Nanobody variants against a Cohaesibacter FluMu domain protein

The target was the Mu-like prophage FluMu N-terminal domain-containing protein from Cohaesibacter.

Target sequence: MTDKKTYPVLSAVRHNGTLYKPDDPEHDSITLTEKEANQLLKLKVIGEPAHEDTDEATGSEPSLSDEERKRVIINVLPQLKSDTDLTKAGEPKVSVIEKLVGFDVSADEVKAIWADVQAQSAALKVDPQSE

Starting nanobody, numbered sequentially along the chain: QVQLVESGGGVVQPGRSLRLSCAASGFTGYYPYQGWYRQAPGKQRELVAYILVGAGFTRYADSVKGRFTISRDNSKNTMYLQMNSLKPEDTAVYYCARSRRMPSYNVIWGQGTQVTVSS

Folding the sequences together gives this model.
Amino acid sequence: MTDKKTYPVLSAVRHNGTLYKPDDPEHDSITLTEKEANQLLKLKVIGEPAHEDTDEATGSEPSLSDEERKRVIINVLPQLKSDTDLTKAGEPKVSVIEKLVGFDVSADEVKAIWADVQAQSAALKVDPQSE
Amino acid sequence: QVQLVESGGGVVQPGRSLRLSCAASGFTGYYPYQGWYRQAPGKQRELVAYILVGAGFTRYADSVKGRFTISRDNSKNTMYLQMNSLKPEDTAVYYCARSRRMPSYNVIWGQGTQVTVSS
């Protein structure tokens, strides 16, 4: 299995026919072998990946509680576009939520939060779906 | 071209306050995590506080809870750290940072600003 890593894109680069740019949320990182990455690193087109992201050695970095994660997820829901960011069933796509919040979320988490938000909207009887 | 520039550091007596600023320029990508880290001599760099842009959420290290407040001025693309009731243990170089994820693999750092709390 080829060793590949994900590198942040710092400058526009075309790789295998795809254009990557730091301001394109779909293509602001690139997955490369070490050989492929060496040239781009030298040119400063990509940055170094995090090298200590798996270790909590600092001991003082706070983590989000379950309630805090829920609040963050709720707060990004208004940014979802109904035509691209929802599943065919009308539920938020997990991958879109993960991009907006910047951490991994479970489908169970998203489903539960979405159901709560939908129930709250129905209870208010004021639905902004017309605008 | 992306740049983060800290300001507001200095030397203050214990119990006093400082406000750090972090001006950002050249950013074109989405960086939901924006925050402050600090590094004291001989110690590892540690997270002080961060904010999730757009979510209205802030998080603090236990050592600064109740004393420090992180905020943003969206119109100026500037982040602040209000540091009250400063202690000698808060002495460090303070860096602002932006990233796309936690734990981060693409952190953009500022140059750092020195904060010294001493009588």

All structures and outcomes here were predicted by computation, and none was measured.

The first design combined R101E and M102D in the binder's CDR3. R101 had lain against target G102 and F103 and formed a salt bridge with D104, while M102 had touched target E61 and shared a backbone hydrogen bond with G102. The design ranked worse than the starting parent and was dropped. It could not be placed reliably on the target. Two new carboxylates near target D104 and E61 may have been repelled, though the mutations' effects could not be separated.

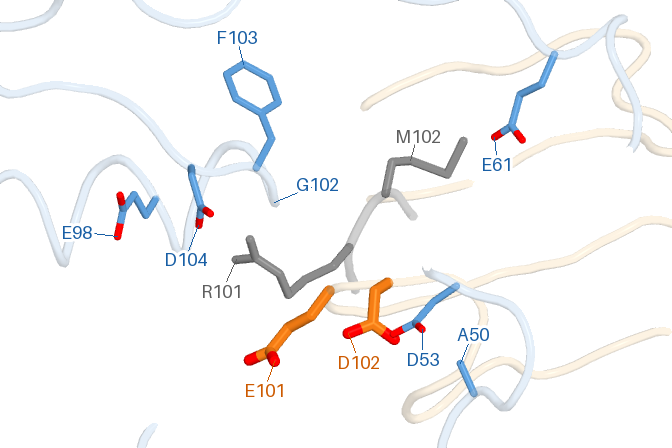
R101E and M102D overlaid on the parent's pose near target E61, G102, F103 and D104, with old side chains gray, new ones orange and target residues blue. The close-ups each come from a single predicted structure, whose polar contacts are dashed; the text follows the consensus of the predictions, so the two can differ.

R101L alone replaced the arginine that met target G102, F103 and D104 with an uncharged residue. It was disfavored by the calculation, and no dependable binding mode emerged. Leucine offers hydrophobic surface but cannot pair with aspartate, so losing the salt bridge was the likely cost.

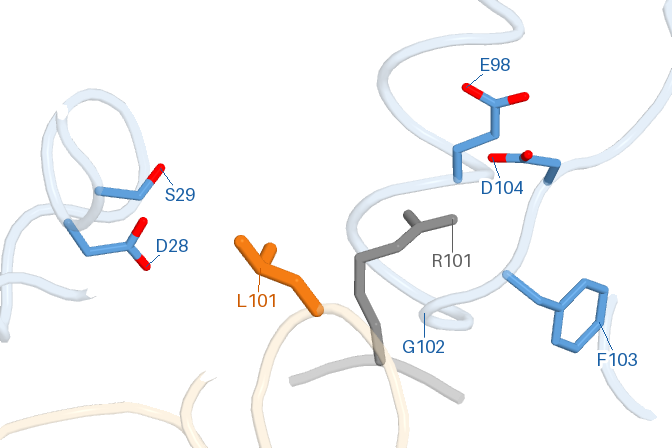
R101L overlaid on the parent's pose beside target G102, F103 and D104.

G54A added a methyl group in CDR2, where glycine had only grazed target N75 and Q79. The design ranked better and became the parent. In a shifted pose, A54 rested against target L100 and its backbone hydrogen-bonded to Q79. Binder P32 gained contact with target G102 and binder M102 with target L64, while binder R100 lost its packing and salt bridge with target D28. The methyl probably filled a small hydrophobic gap and may also have stiffened the loop.

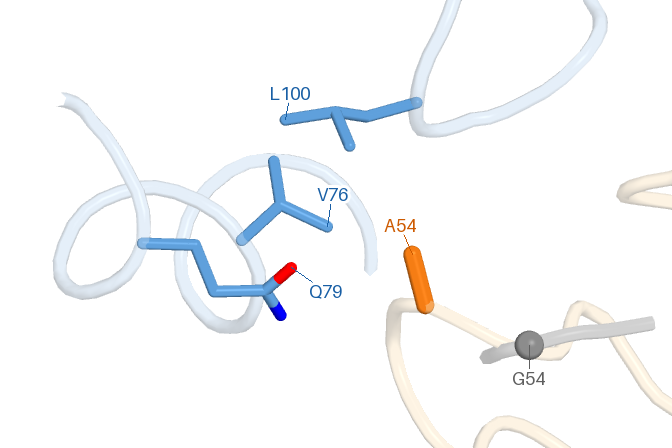
G54A with target V76, Q79 and L100.

R100L and M102V were tried together. Binder R100 now only brushed target P25 and G102, whereas M102 lay against target L64 and paired its backbone with G102. The design underperformed in silico and was set aside. L100 of the binder scarcely reached target G102, and V102 kept the backbone bond but lost target L64. The shorter, branched valine plausibly lacked methionine's reach, although R100L could also have contributed.

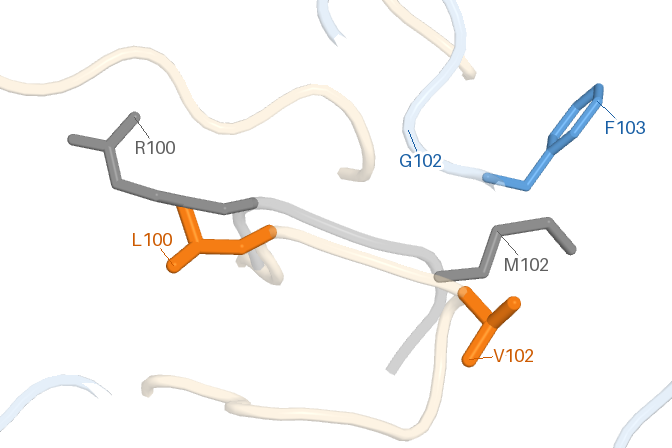
R100L and M102V near target G102 and F103, with the parent overlaid on the new pose.

R101L was then made in the G54A parent, where the arginine contacted target F103 and paired with D104. It ranked far worse, and the model found no trustworthy placement. The charge pair apparently still mattered in the shifted pose.

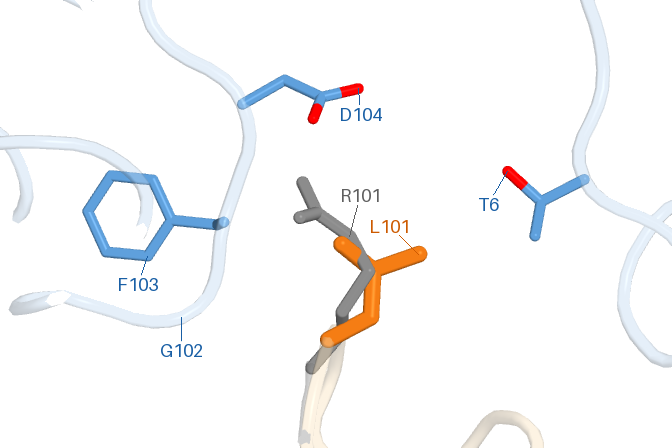
R101L overlaid on the parent's pose near target T6, G102, F103 and D104.

P32N exchanged a CDR1 proline that sat against target V101 and G102. The design ranked about level with the parent, and proline was retained. N32 hydrogen-bonded to the backbone of target L100 and V101. Elsewhere, binder R100 bonded to the target's P22 backbone and D28 side chain, binder R101 gained target G102, and binder P103 left target E61. The added polar bonds may only have offset the cost of shedding water and giving up proline's rigidity.

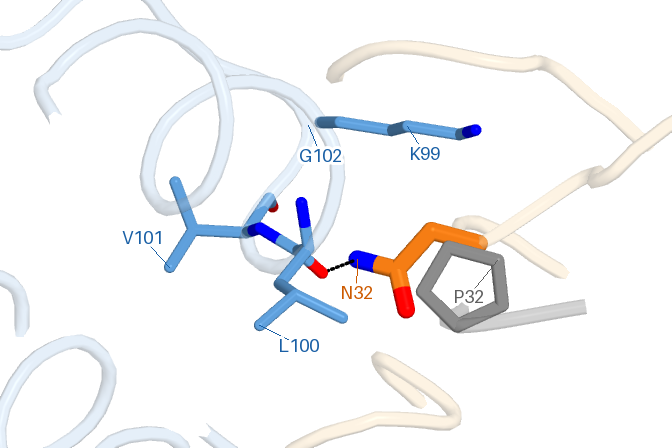
P32N with target K99, L100, V101 and G102.

The next design paired A55N with R100N. Binder A55, in CDR2, had nestled against target V72 with its backbone bonded to N75, while R100 had skimmed target P25 and G102. The pair was strongly disfavored by the calculation and was not kept. The complex was too uncertain to assign contacts. A larger, polar residue may have fitted poorly beside target V72, but this design did not isolate either mutation.

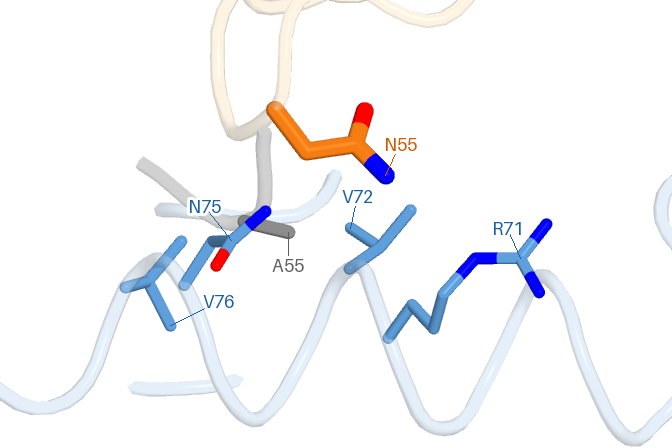
A55N with target R71, V72, N75 and V76.

A55M alone lengthened the side chain at the same contact with target V72 and N75, keeping it nonpolar. It was far inferior by the score and gave no reliable pose. Since methionine is chemically compatible with valine, the likelier problem was size: the binder's backbone ran close to this target helix and probably left little room.

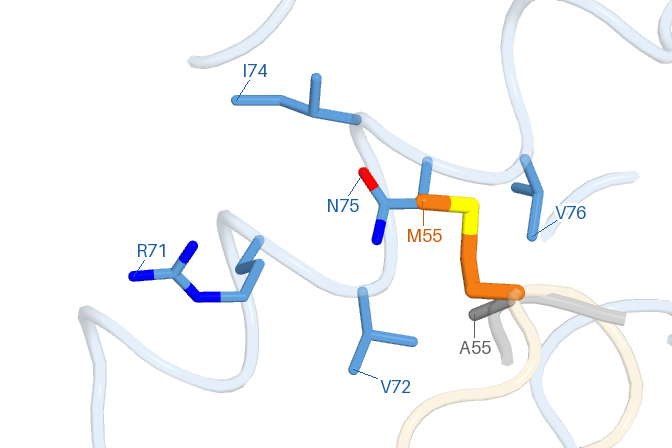
A55M overlaid on the parent's pose beside target R71, V72, N75 and V76.

Y31W enlarged a CDR1 aromatic residue that had made no consistent contact with the target. The design outperformed the parent in silico, so W31 was carried forward with A54. The tryptophan lightly touched target P22, binder I108 gained packing against target L10, and binder P103 lost target E61. The broader ring may have helped seat the binder against these target loops, but so faint a contact did not fully explain the gain.

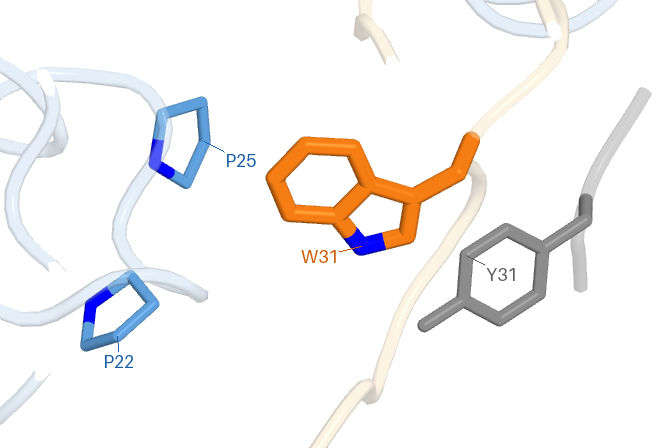
Y31W with target P22 and P25.

R101Y put an aromatic ring in place of the arginine salt-bridged to target D104. The design ranked far worse, with no credible docked arrangement. Tyrosine is large and can donate a hydrogen bond, yet it did not substitute. Taken with the leucine and glutamate variants, this suggested that the site needed positive charge.

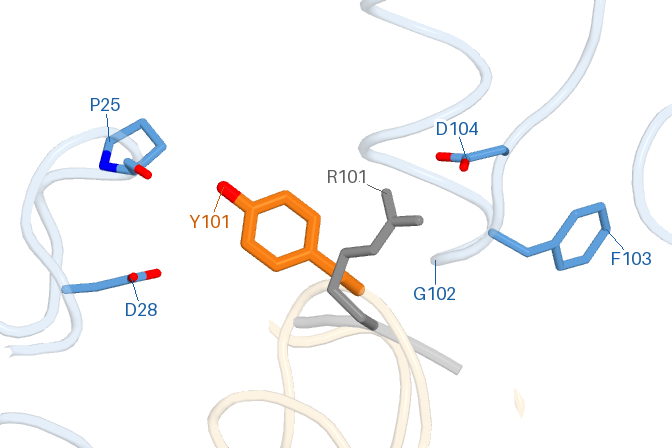
R101Y overlaid on the parent's pose near target G102, F103 and D104.

A55L introduced a branched hydrophobic side chain where alanine met target V72 and bonded through its backbone to N75. It underperformed by a wide margin in silico, and its position on the target was unresolved. Asparagine, methionine and leucine differ in polarity and shape but all exceed alanine in size, making crowding the simplest shared explanation. Alanine stayed.

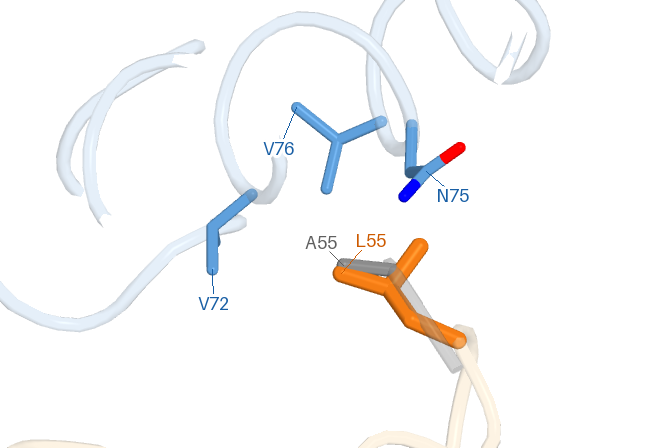
A55L with target V72, N75 and V76.

P103Y and Y105M were introduced together in CDR3. Binder P103 had no persistent partner, and Y105 only just reached target A50. The design was favored by the calculation, and both mutations entered the parent. Y103 formed main-chain hydrogen bonds with target T58, lay against G59, S60, S63 and F103, and bonded to the backbone of L64. M105 settled along target A50, D55, E56 and A57. Binder Y33 and R101 also engaged target T58, and binder Q1 reached target K44. Replacing proline frees a backbone NH, which may have let CDR3 pair with this target loop while the flexible methionine fitted alongside. Neither mutation was tested alone, so the credit belonged to the pair.

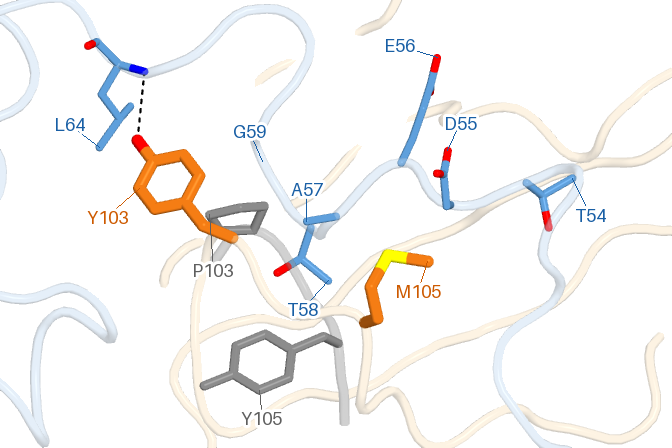
P103Y and Y105M with target D55, E56, A57, T58, G59 and L64.

Y33T shortened the CDR1 residue that now leaned on target T58. The design was far inferior by the score and was discarded. T33 contacted target E61 instead, binder Y103 also gained E61, and binder L47 and Y50 met target P62. Hydrogen bonds from binder R59 to target P62 and from binder R101 to target T58 disappeared, as did the contact of binder Q1 with target K44. The tyrosine ring had probably supported the target loop in an arrangement that threonine was too small to maintain.

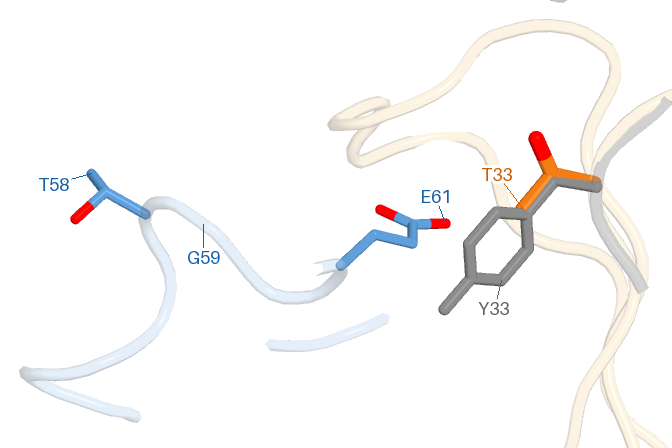
Y33T with target T58, G59 and E61.

S104L altered a CDR3 serine whose backbone hydrogen-bonded to target T58. It ranked worse, and serine was kept. The pose moved, leaving L104 against target A57 and E61 without the bonds to T58. Binder Y33 and Y37 gained hydrogen bonds to target E61, while binder Q1 lost target L10 and K44. Leucine's bulk seemingly disturbed the backbone pairing, which can depend on a side chain that takes no direct part in it.

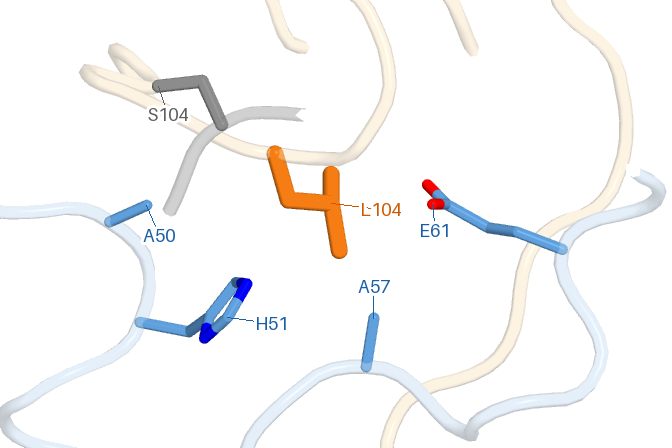
S104L near target A50, H51, A57 and E61, with the parent overlaid on the new pose.

R101L was next combined with Y103F. Binder R101 had contacted target T58, G102 and F103 besides pairing with D104, and Y103 had spanned target T58, G59, S60, S63 and F103 and bonded to the L64 backbone. The calculation strongly disfavored the design, which yielded no dependable complex. Removing the tyrosine hydroxyl might have cost the bond to L64, but R101L had already been harmful alone, so the effect of Y103F remained unknown.

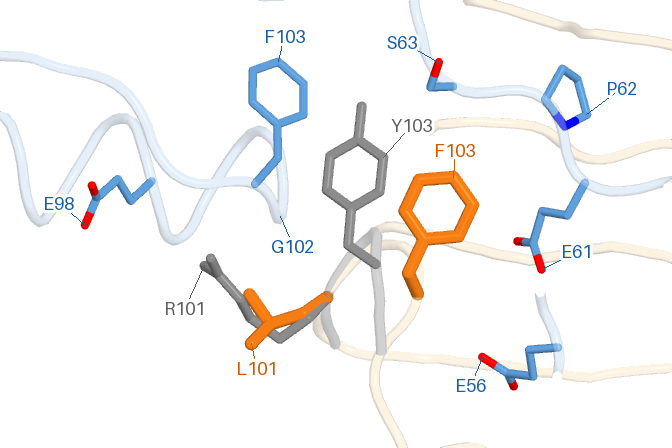
R101L and Y103F with target E61, P62, S63, G102 and F103.

R100H changed a CDR3 arginine that in this parent rested on target D23. The design was superior by the score and was adopted. H100 kept target D23, added packing against P25 and D28, and hydrogen-bonded to the P22 backbone, although binder Q1 lost its contacts with target K44. The compact, polar ring probably suited this loop better than a long arginine whose contacts had varied between designs.

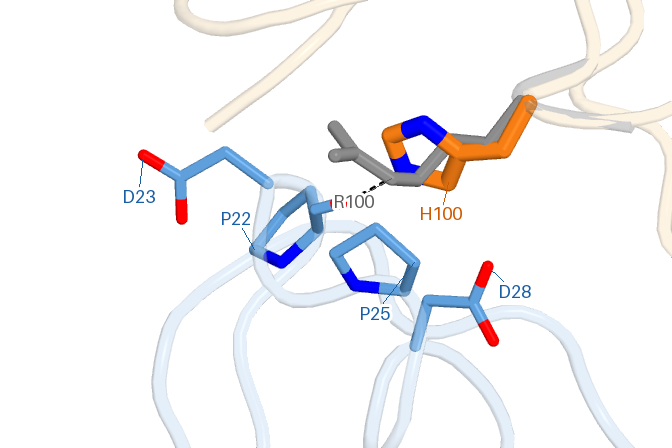
R100H with target P22, D23, P25 and D28.

The best design overall carried Y31W, G54A, R100H, P103Y and Y105M. It ranked far better than the start, and its interface was predicted with confidence.

Final sequence: QVQLVESGGGVVQPGRSLRLSCAASGFTGYWPYQGWYRQAPGKQRELVAYILVAAGFTRYADSVKGRFTISRDNSKNTMYLQMNSLKPEDTAVYYCARSHRMYSMNVIWGQGTQVTVSS

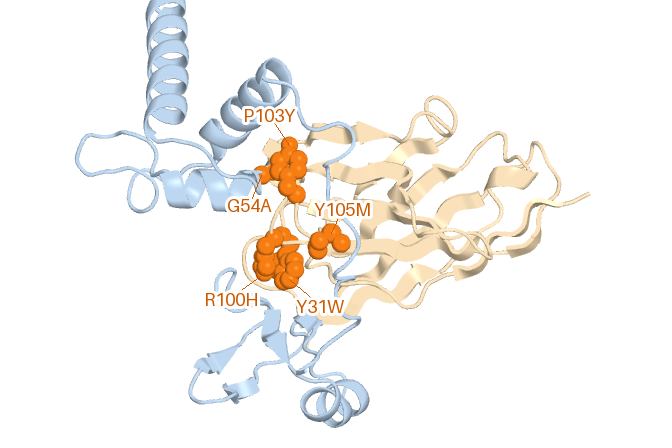
The whole final complex, with the target pale blue, the binder pale orange and side chains that differ from the start as orange spheres.

The predictions favored a CDR3 anchored by a positive arginine at 101, opposite target D104. Around it they preferred histidine at 100 against the target's P22 to D28 loop, a long methionine at 102 reaching target L64, and the Y103 and M105 pair flanking a small serine at 104, with backbone bonds to target T58. In CDR1 they favored large aromatics, W31 beside target P22 and Y33 against target T58. In CDR2 they favored alanines at 54 and 55, against target L100 and V72 respectively. Binder L52 and F57 also covered target V72, and binder R59 paired with target E68, though these positions were never varied. The changes to avoid, by these predictions, were neutral or acidic residues at 101, anything bulkier than alanine at 55, a small residue such as threonine at 33, and a bulky one such as leucine at 104.